# Reading the edge of a strand: a minibinder for a DUF1902 protein

Let's begin with a tryptophan. It sits in a strand of our target, a DUF1902 domain-containing protein from Sphaerotilaceae, and our 89-residue minibinder lies right alongside it. Every interface you meet here is generated by a model, and every binding effect is predicted from those structures rather than measured.

Here is the target: MHFVYVKVPQRRHATPDLEDLHNALQLALDQAQAGGILGWGTSLPAAEAAAGAPGSFHRIDIELQAPEAGLQVLREALSRLGAPAGTELHYTQDGTAWQQSLSVQGWSAPMPGSGTHRPPDR

And here is the starting binder: GYSEEAKKKVIEIAEKAIEKQTGKKVKISLDFIEDDEDFEEFLSNVAKFFKDGGRKSYLFPDDDPDFDPNPDYKDPELEKEFKEVVKNL

Modelled complex:
Amino acid sequence: MHFVYVKVPQRRHATPDLEDLHNALQLALDQAQAGGILGWGTSLPAAEAAAGAPGSFHRIDIELQAPEAGLQVLREALSRLGAPAGTELHYTQDGTAWQQSLSVQGWSAPMPGSGTHRPPDR
Amino acid sequence: GYSEEAKKKVIEIAEKAIEKQTGKKVKISLDFIEDDEDFEEFLSNVAKFFKDGGRKSYLFPDDDPDFDPNPDYKDPELEKEFKEVVKNL
């Protein structure tokens, strides 16, 4: 399993700078030789889903060299870099989709996820 | 401020970009744009999307975890349309 993604809640007054987060996260992955950021994006609220919907999120797509070690690098880096509470890590392990959420108490136990979105092969 | 027409034009460009990336037609709410700062952030995200050719910066609809962007997105005519809108703000 090599593709993972991170969902960061976007709040109007939430501040770490997302570009600084990307650069620091990529540096952490490089230093551990764990993988690299493939890309990122901003969710845009759909008109039909806008009523009572949660705010937007920022998604970071990542490819990991070694899934177990790379996920641990991500968990530690996101915590150290101050990712906001509600940040989610999404991954597939042994054919099963999992997710974990970050809170003030740390990362949750893995729970069933809805799937990972792999960029198309090149 | 920015005119409602300008906001609608940028939203329409984002809707076209998402359709090109995903094959899905979407309608994006204007309600997330409450002030000039929200609109300027949205413009920046759309600009980053075109600057990166869709490879490292995506636009995607809602919080759907099943979203699967096409990383080979390139649309120079839509980028030109975006730049024209920004020029006239």

That tryptophan is target Trp40. The binder pairs backbone to backbone with it and with Thr42 and Leu44 further along, while binder Phe32 and Phe42 rest against target Pro45 and Leu44, respectively. We compare each design with the baseline, the best design so far. Replacements always refer to the binder.

## 1. R55E/K56I/D63Y

We try R55E/K56I/D63Y, and predicted binding drops. All three sit in loops. Binder Arg55 only grazes target Leu38 and Gly39, Lys56 lies against target Trp40, and Asp63 has no steady partner. After the replacements, the model cannot place the binder reliably, so we can't single out a cause. We keep the starting design.

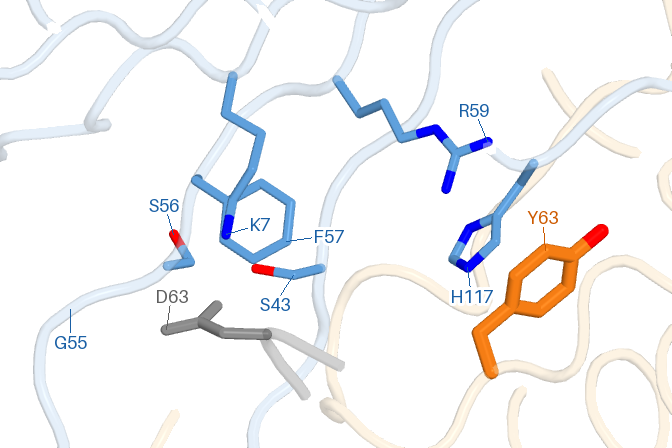
D63Y, laid onto the earlier pose near target Lys7, Ser43 and Arg59, with the old side chain gray, the new one orange and target residues blue. Throughout, dashed lines are the polar contacts of just the one model drawn; the text follows the consensus of the predictions, so the two can differ.

## 2. D38E/P71S/D72N

Grafting D38E/P71S/D72N onto the baseline loosens its predicted grip. Binder Asp38, in the second helix, forms a salt bridge with target Arg12, Pro71 leans on target Pro120, and Asp72 is free. Glutamate keeps the charge but lengthens the reach, and serine gives up proline's rigidity. Either might matter, but no trustworthy pose emerges to tell us.

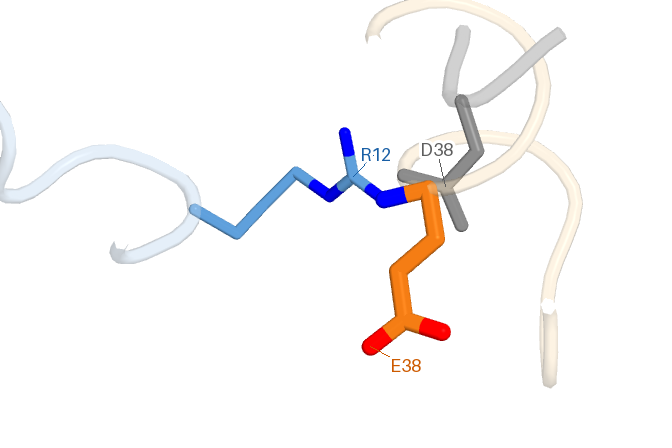
D38E beside target Arg12.

## 3. E41Q/N45L

Judged against the baseline, E41Q/N45L leaves predicted binding about the same. In the second helix, binder position 41 loses its faint touch on target Gln10. Position 45 trades a hydrogen bond to target Thr42 for nonpolar contact with it, plausible because threonine offers both a hydroxyl and a methyl. The baseline stays.

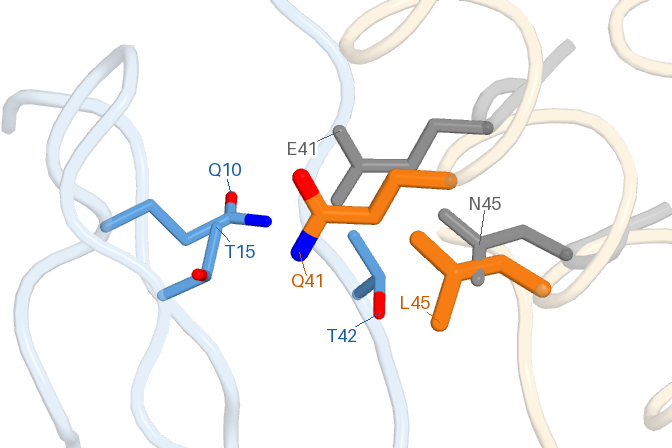
N45L and E41Q with target Gln10, Thr15 and Thr42.

## 4. E41L/F60L

We try E41L/F60L, and binding rises, per the model. Binder Leu41 settles against target Gln10, which glutamate only brushed. In the binder's strand, Leu60 keeps the backbone bonds to target Thr42 and Leu44, though it no longer reaches Gly41 or Phe57.

Elsewhere, binder Phe32 adds contact with target Leu44, Gly55 and Ser56, while the salt bridge to target Arg12 goes. Better nonpolar burial may explain the gain, but we can't divide the credit. This is our new baseline.

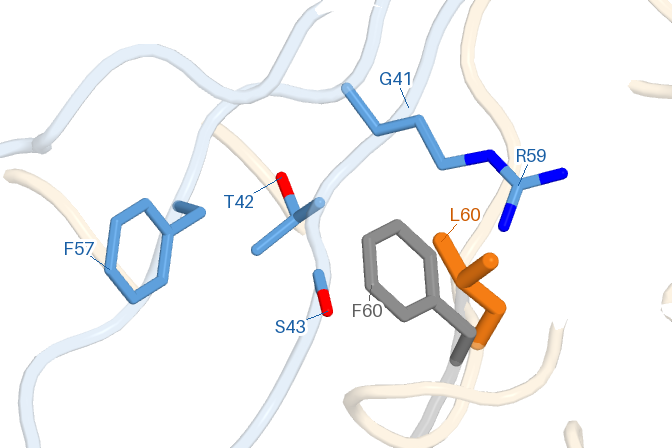
F60L among target Gly41, Thr42, Ser43, Phe57 and Arg59.

## 5. R55Q/L59I

Grafting on R55Q/L59I weakens the modelled grip. Binder Gln55 loses arginine's glancing contacts around target Trp40, while Ile59 gains contact with target Leu44. Meanwhile, the backbone bond to Trp40 passes from binder Ser57 to Lys56, and Leu60 loses its packing against target Thr42. The strand may sit less well, and we keep neither replacement.

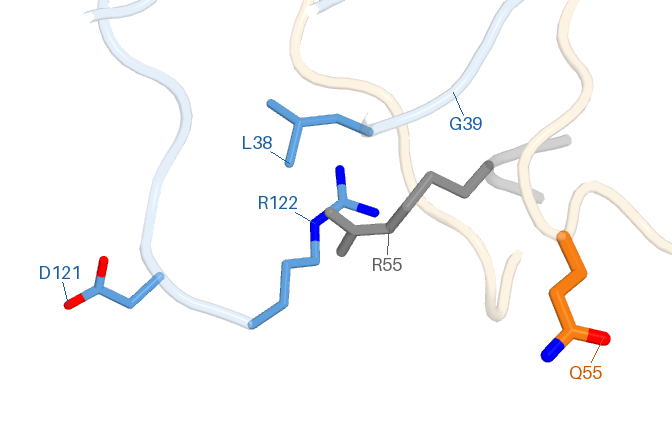
R55Q near target Leu38, Gly39 and Arg122.

## 6. F32A/E37N/D62I

Against the baseline, F32A/E37N/D62I diminishes predicted binding. Where binder Phe32 covers target Leu44, Pro45, Gly55 and Ser56, alanine reaches only Pro45. Binder Asn37 loses glutamate's hydrogen bond to target His13 and most of its contact with Arg12. Binder Ile62 gives up aspartate's salt bridge to target Lys7 and its hydrogen bonds to Ser43 and Leu44. The pose shifts, and any of these losses could contribute.

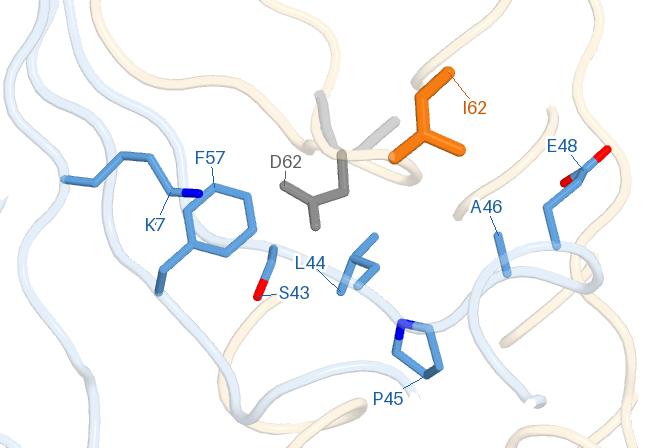
D62I with target Lys7, Ser43, Leu44 and Ala46.

## 7. D31Y/E37S/N45H

We try D31Y/E37S/N45H, and predicted binding drops sharply. In the baseline, binder Asp31 just brushes target Pro54, Glu37 meets target Arg12 and His13, and Asn45 hydrogen-bonds to target Gln10 and Thr42. Serine may be too short and histidine too bulky, but with the placement uncertain, those remain guesses.

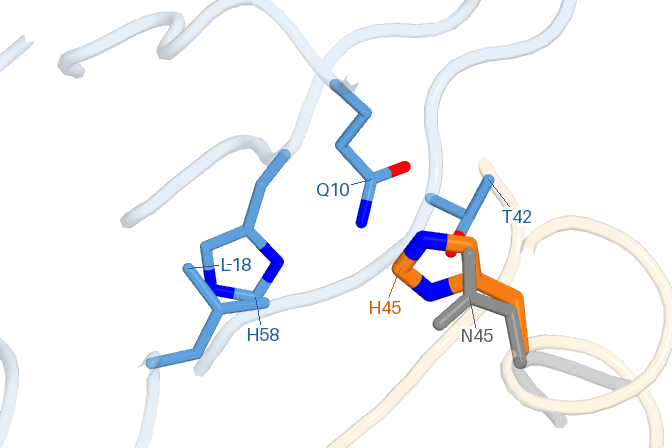
N45H, laid onto the earlier pose near target Gln10 and Thr42.

## 8. F32H/P65L

Grafting on F32H/P65L greatly loosens the predicted grip. Histidine brings a more polar ring to the binder loop that covers target Leu44 and Pro45. Leucine removes the proline resting on target Tyr5, and may make that loop floppier. The model finds no convincing arrangement for the pair.

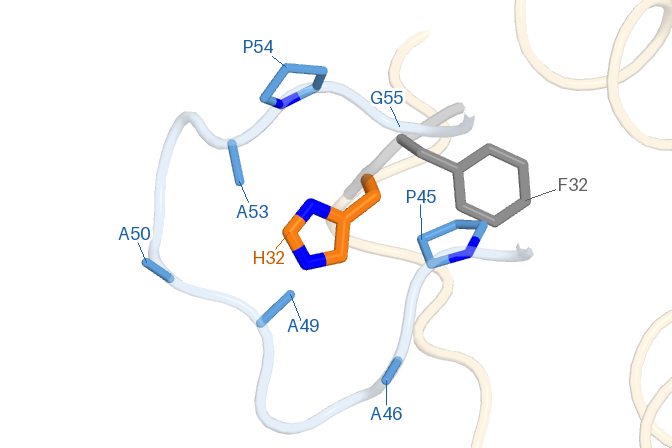
F32H near target Pro45, Pro54 and Gly55.

## 9. F32Y/N45E/L60E

Judged against the baseline, F32Y/N45E/L60E confers much weaker predicted binding. We add a hydroxyl to binder Phe32 and put negative charges at binder positions 45 and 60, both beside target Thr42. You might expect Glu60 to welcome target Arg59, but target Asp61 is also nearby, and burying charge is costly. No dependable pose lets us check.

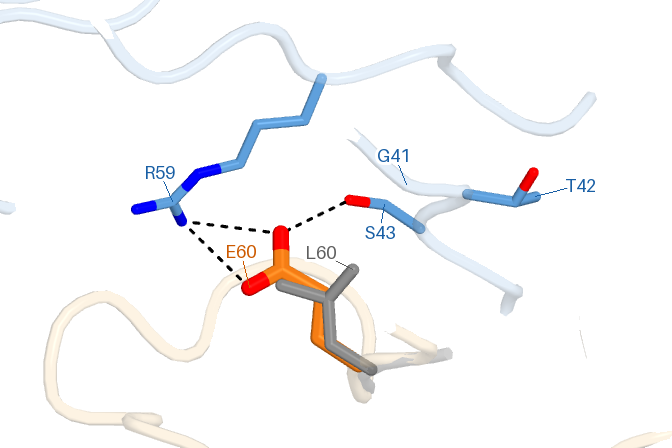
L60E with target Gly41, Thr42, Ser43 and Arg59.

## 10. L30A/L41E/L60Y

We try L30A/L41E/L60Y, and binding falls in the model. Binder Leu30 has no steady target contact to lose. Glu41 undoes the leucine lying against target Gln10, and Tyr60 puts a ring back over the target strand. The binder's position becomes uncertain, so we can't judge these individually. The baseline is still design 4.

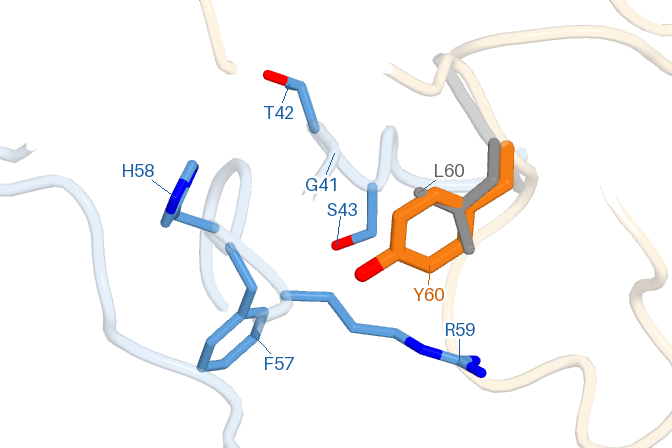
L60Y near target Gly41, Thr42, Ser43 and Arg59.

## 11. F42S/R55Y

Grafting on F42S/R55Y sharply weakens the modelled grip. Binder Phe42, in the second helix, rests on target Leu44, whereas Arg55 only skims the region around target Trp40. A small, polar serine probably leaves that leucine poorly covered, although we have no reliable pose and cannot clear the tyrosine.

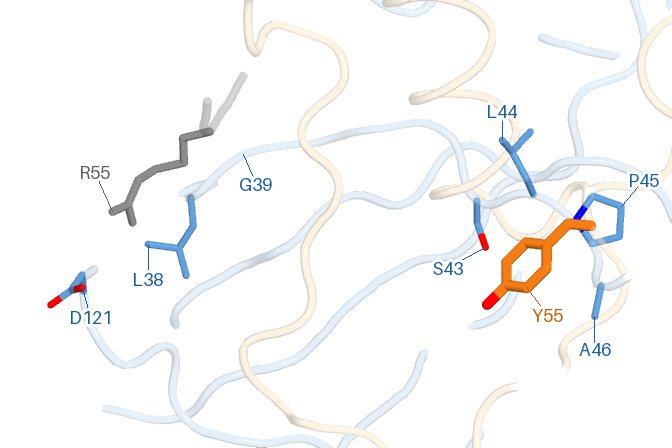
R55Y, laid onto the earlier pose, with target Leu38 and Gly39 among the residues drawn.

## 12. L30A/L60Y/P61L

Against the baseline, L30A/L60Y/P61L confers greatly improved predicted binding. Binder Tyr60 keeps the backbone pairing, lies across target Gly41, Ser43 and Arg59, and hydrogen-bonds to target Asp61. Glycine leaves room for a ring, and the carboxylate suits a hydroxyl. Binder Leu61 reaches target Ala46, where proline only grazed Ser43 and Leu44. Ala30 stays out of contact.

Now recall design 10, which also has Ala30 and Tyr60. This design differs in having leucines at binder positions 41 and 61, so the tyrosine's value seems to depend on its company. All three replacements enter the baseline.

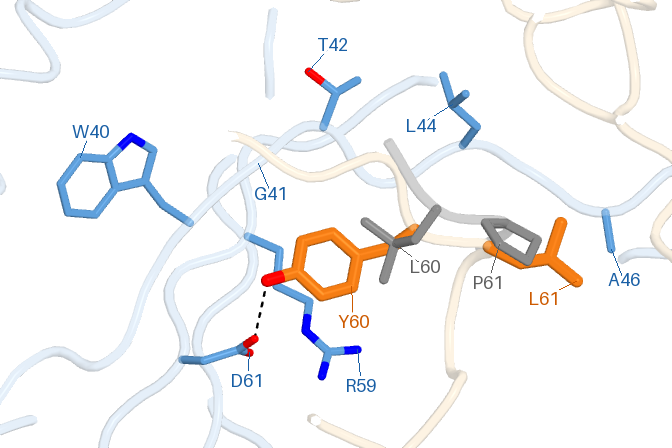
L60Y and P61L with target Gly41, Ala46, Arg59 and Asp61.

## 13. D62N/D63N

We try D62N/D63N, and predicted binding drops steeply. Both binder aspartates form salt bridges with target Lys7, and the asparagines keep nearly the same shape without the charge. Asn62 still hydrogen-bonds to target Ser43 and Leu44, but Asn63 loses steady contact and the pose shifts. Even though Asp63 sits near the like-charged target Glu88, negative charge on this loop appears well worth having.

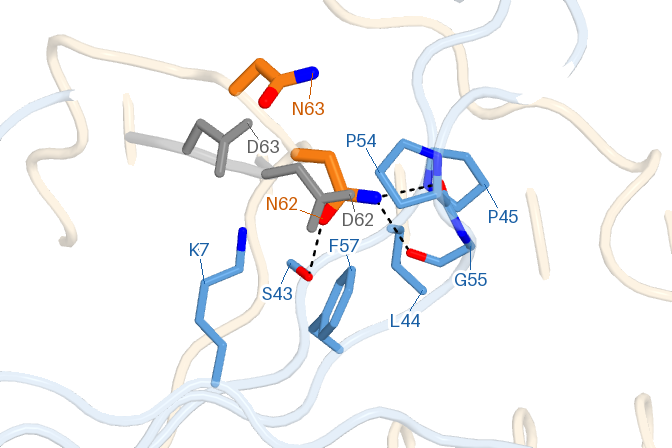
D62N and D63N near target Lys7, Ser43 and Leu44.

## 14. F32K/K56Q/F67T

Grafting on F32K/K56Q/F67T loosens the predicted grip a great deal. Binder Lys32 retains only target Pro45 from the phenylalanine's patch. Thr67 loses what Phe67 has: contact with target Phe3, Leu38 and Asp61, and a backbone bond to His117. Gln56 still bonds to target Trp40 through its backbone. The pose moves, and the two missing rings are the likelier culprits.

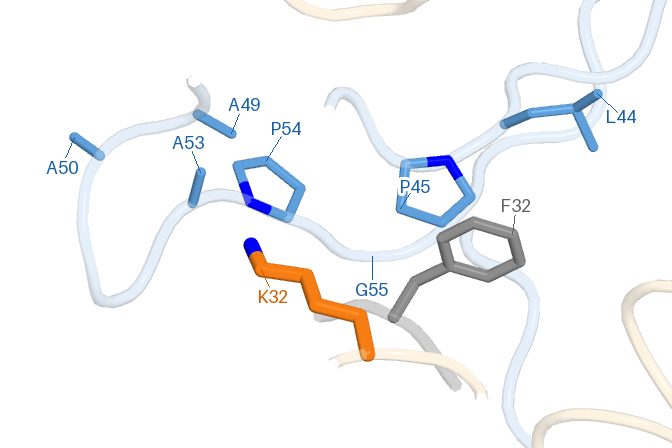
F32K with target Leu44, Pro45 and Gly55.

## 15. E34Y/N45I/N70Q

Judged against the baseline, E34Y/N45I/N70Q greatly diminishes modelled binding. Binder positions 34 and 70 have little contact before or after. Ile45 touches target Gln10 and Thr42, but its side chain cannot hydrogen-bond to them. The pose shifts, pulling binder Phe32 off much of its patch. Leucine at 45 is tolerated in design 3, so lost hydrogen bonds may not be the whole story.

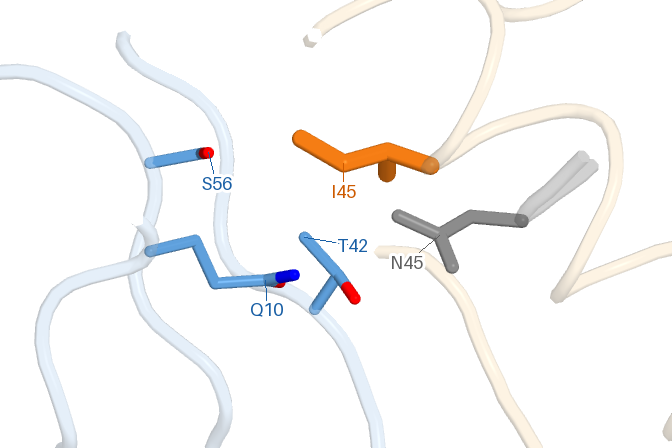
N45I near target Gln10, Thr42 and Ser56.

## 16. N45I/D68F/P69L

We try N45I/D68F/P69L, and computed binding falls a long way. Binder Ile45 again gives up hydrogen bonds for contact with target Thr42. Phe68 finds target Pro120 but sacrifices aspartate's salt bridge to Arg122, which Leu69, like the proline, only brushes. Binder Asp62 also loses its bridge to target Lys7. The new nonpolar contacts apparently don't repay the polar losses.

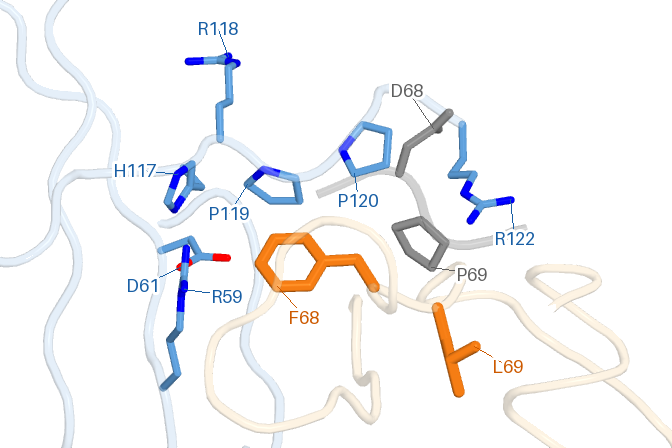
D68F and P69L, with the old binder laid onto the new pose, near target Pro119, Pro120 and Arg122.

## 17. E34D/L59K/D66Y

Grafting on E34D/L59K/D66Y greatly weakens the predicted grip. Binder Glu34 and Leu59 touch the target only lightly, while Asp66 hydrogen-bonds to target His117 and, through backbone, to Arg59. Lysine might unsettle the binder's strand, or tyrosine might crowd its loop. The model settles on no clear pose, so design 12 remains the baseline.

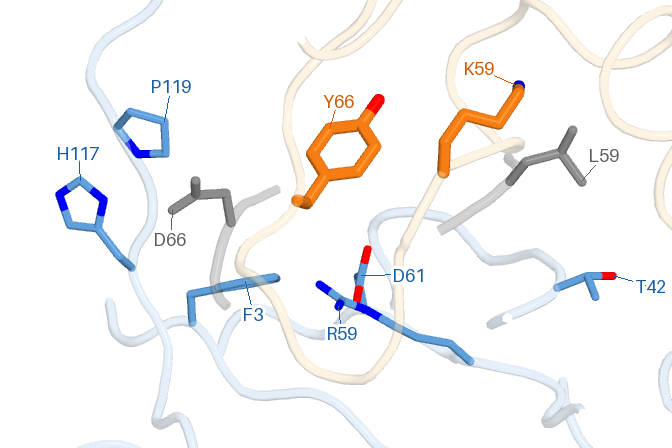
D66Y and L59K, laid onto the earlier pose near target Thr42, Arg59 and His117.

## 18. V46I/G53A/D64E

Against the baseline, V46I/G53A/D64E improves predicted binding. Neither binder position 46 nor 53 steadily touches the target, before or after, and Glu64 keeps aspartate's backbone bond to target Arg59. Binder Asp62 gains a hydrogen bond to target Leu44, but some backbone bonds elsewhere disappear. The contacts don't explain this gain; perhaps the binder's own fold is steadier. We keep all three.

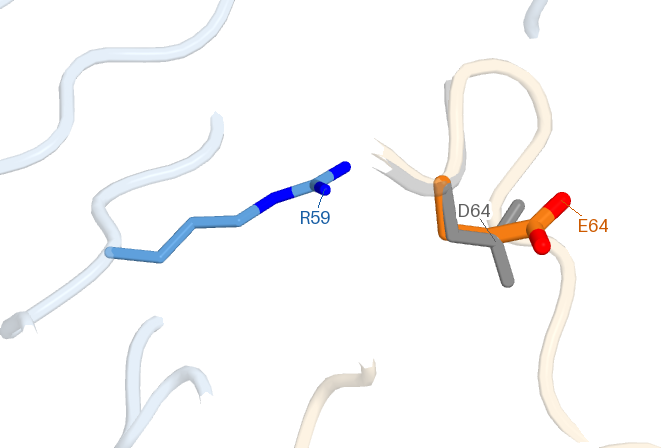
D64E beside target Arg59.

## What this target wants

Design 18 is our best overall, with a confidently modelled interface and much stronger predicted binding than the start. It carries L30A/E41L/V46I/G53A/F60Y/P61L/D64E.

Here is its sequence: GYSEEAKKKVIEIAEKAIEKQTGKKVKISADFIEDDEDFELFLSNIAKFFKDAGRKSYLYLDDEPDFDPNPDYKDPELEKEFKEVVKNL

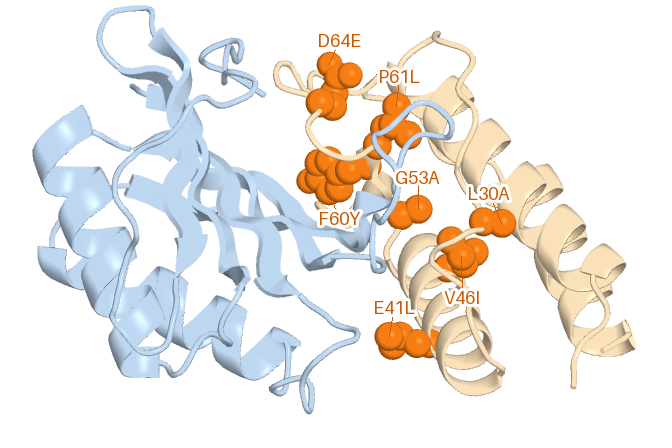
The final complex, with the target pale blue, the binder pale orange and side chains that differ from the start as orange spheres.

So what do the predictions favor? First, a binder strand whose backbone pairs with target Trp40, Thr42 and Leu44. On that strand, they favor tyrosine at binder position 60, lying over target Gly41 and bonding to Asp61, together with leucine at 61 against target Ala46 and leucine at 41 in the helix.

Around target Leu44 and Pro45, they favor nonpolar cover from binder Ile28, Phe32 and Phe42. Near target Lys7, they favor aspartates at binder positions 62 and 63. Binder Asn45 suits target Gln10 and Thr42, and the loop from Glu64 to Asp66 adds contacts with target Arg59 and His117.

The predictions argue against neutralizing that aspartate pair, against smaller or more polar side chains at binder positions 32 and 42, and against trading polar partners for nonpolar bulk. Because every design changes several residues together, take these as lessons about combinations, with each single position less certain.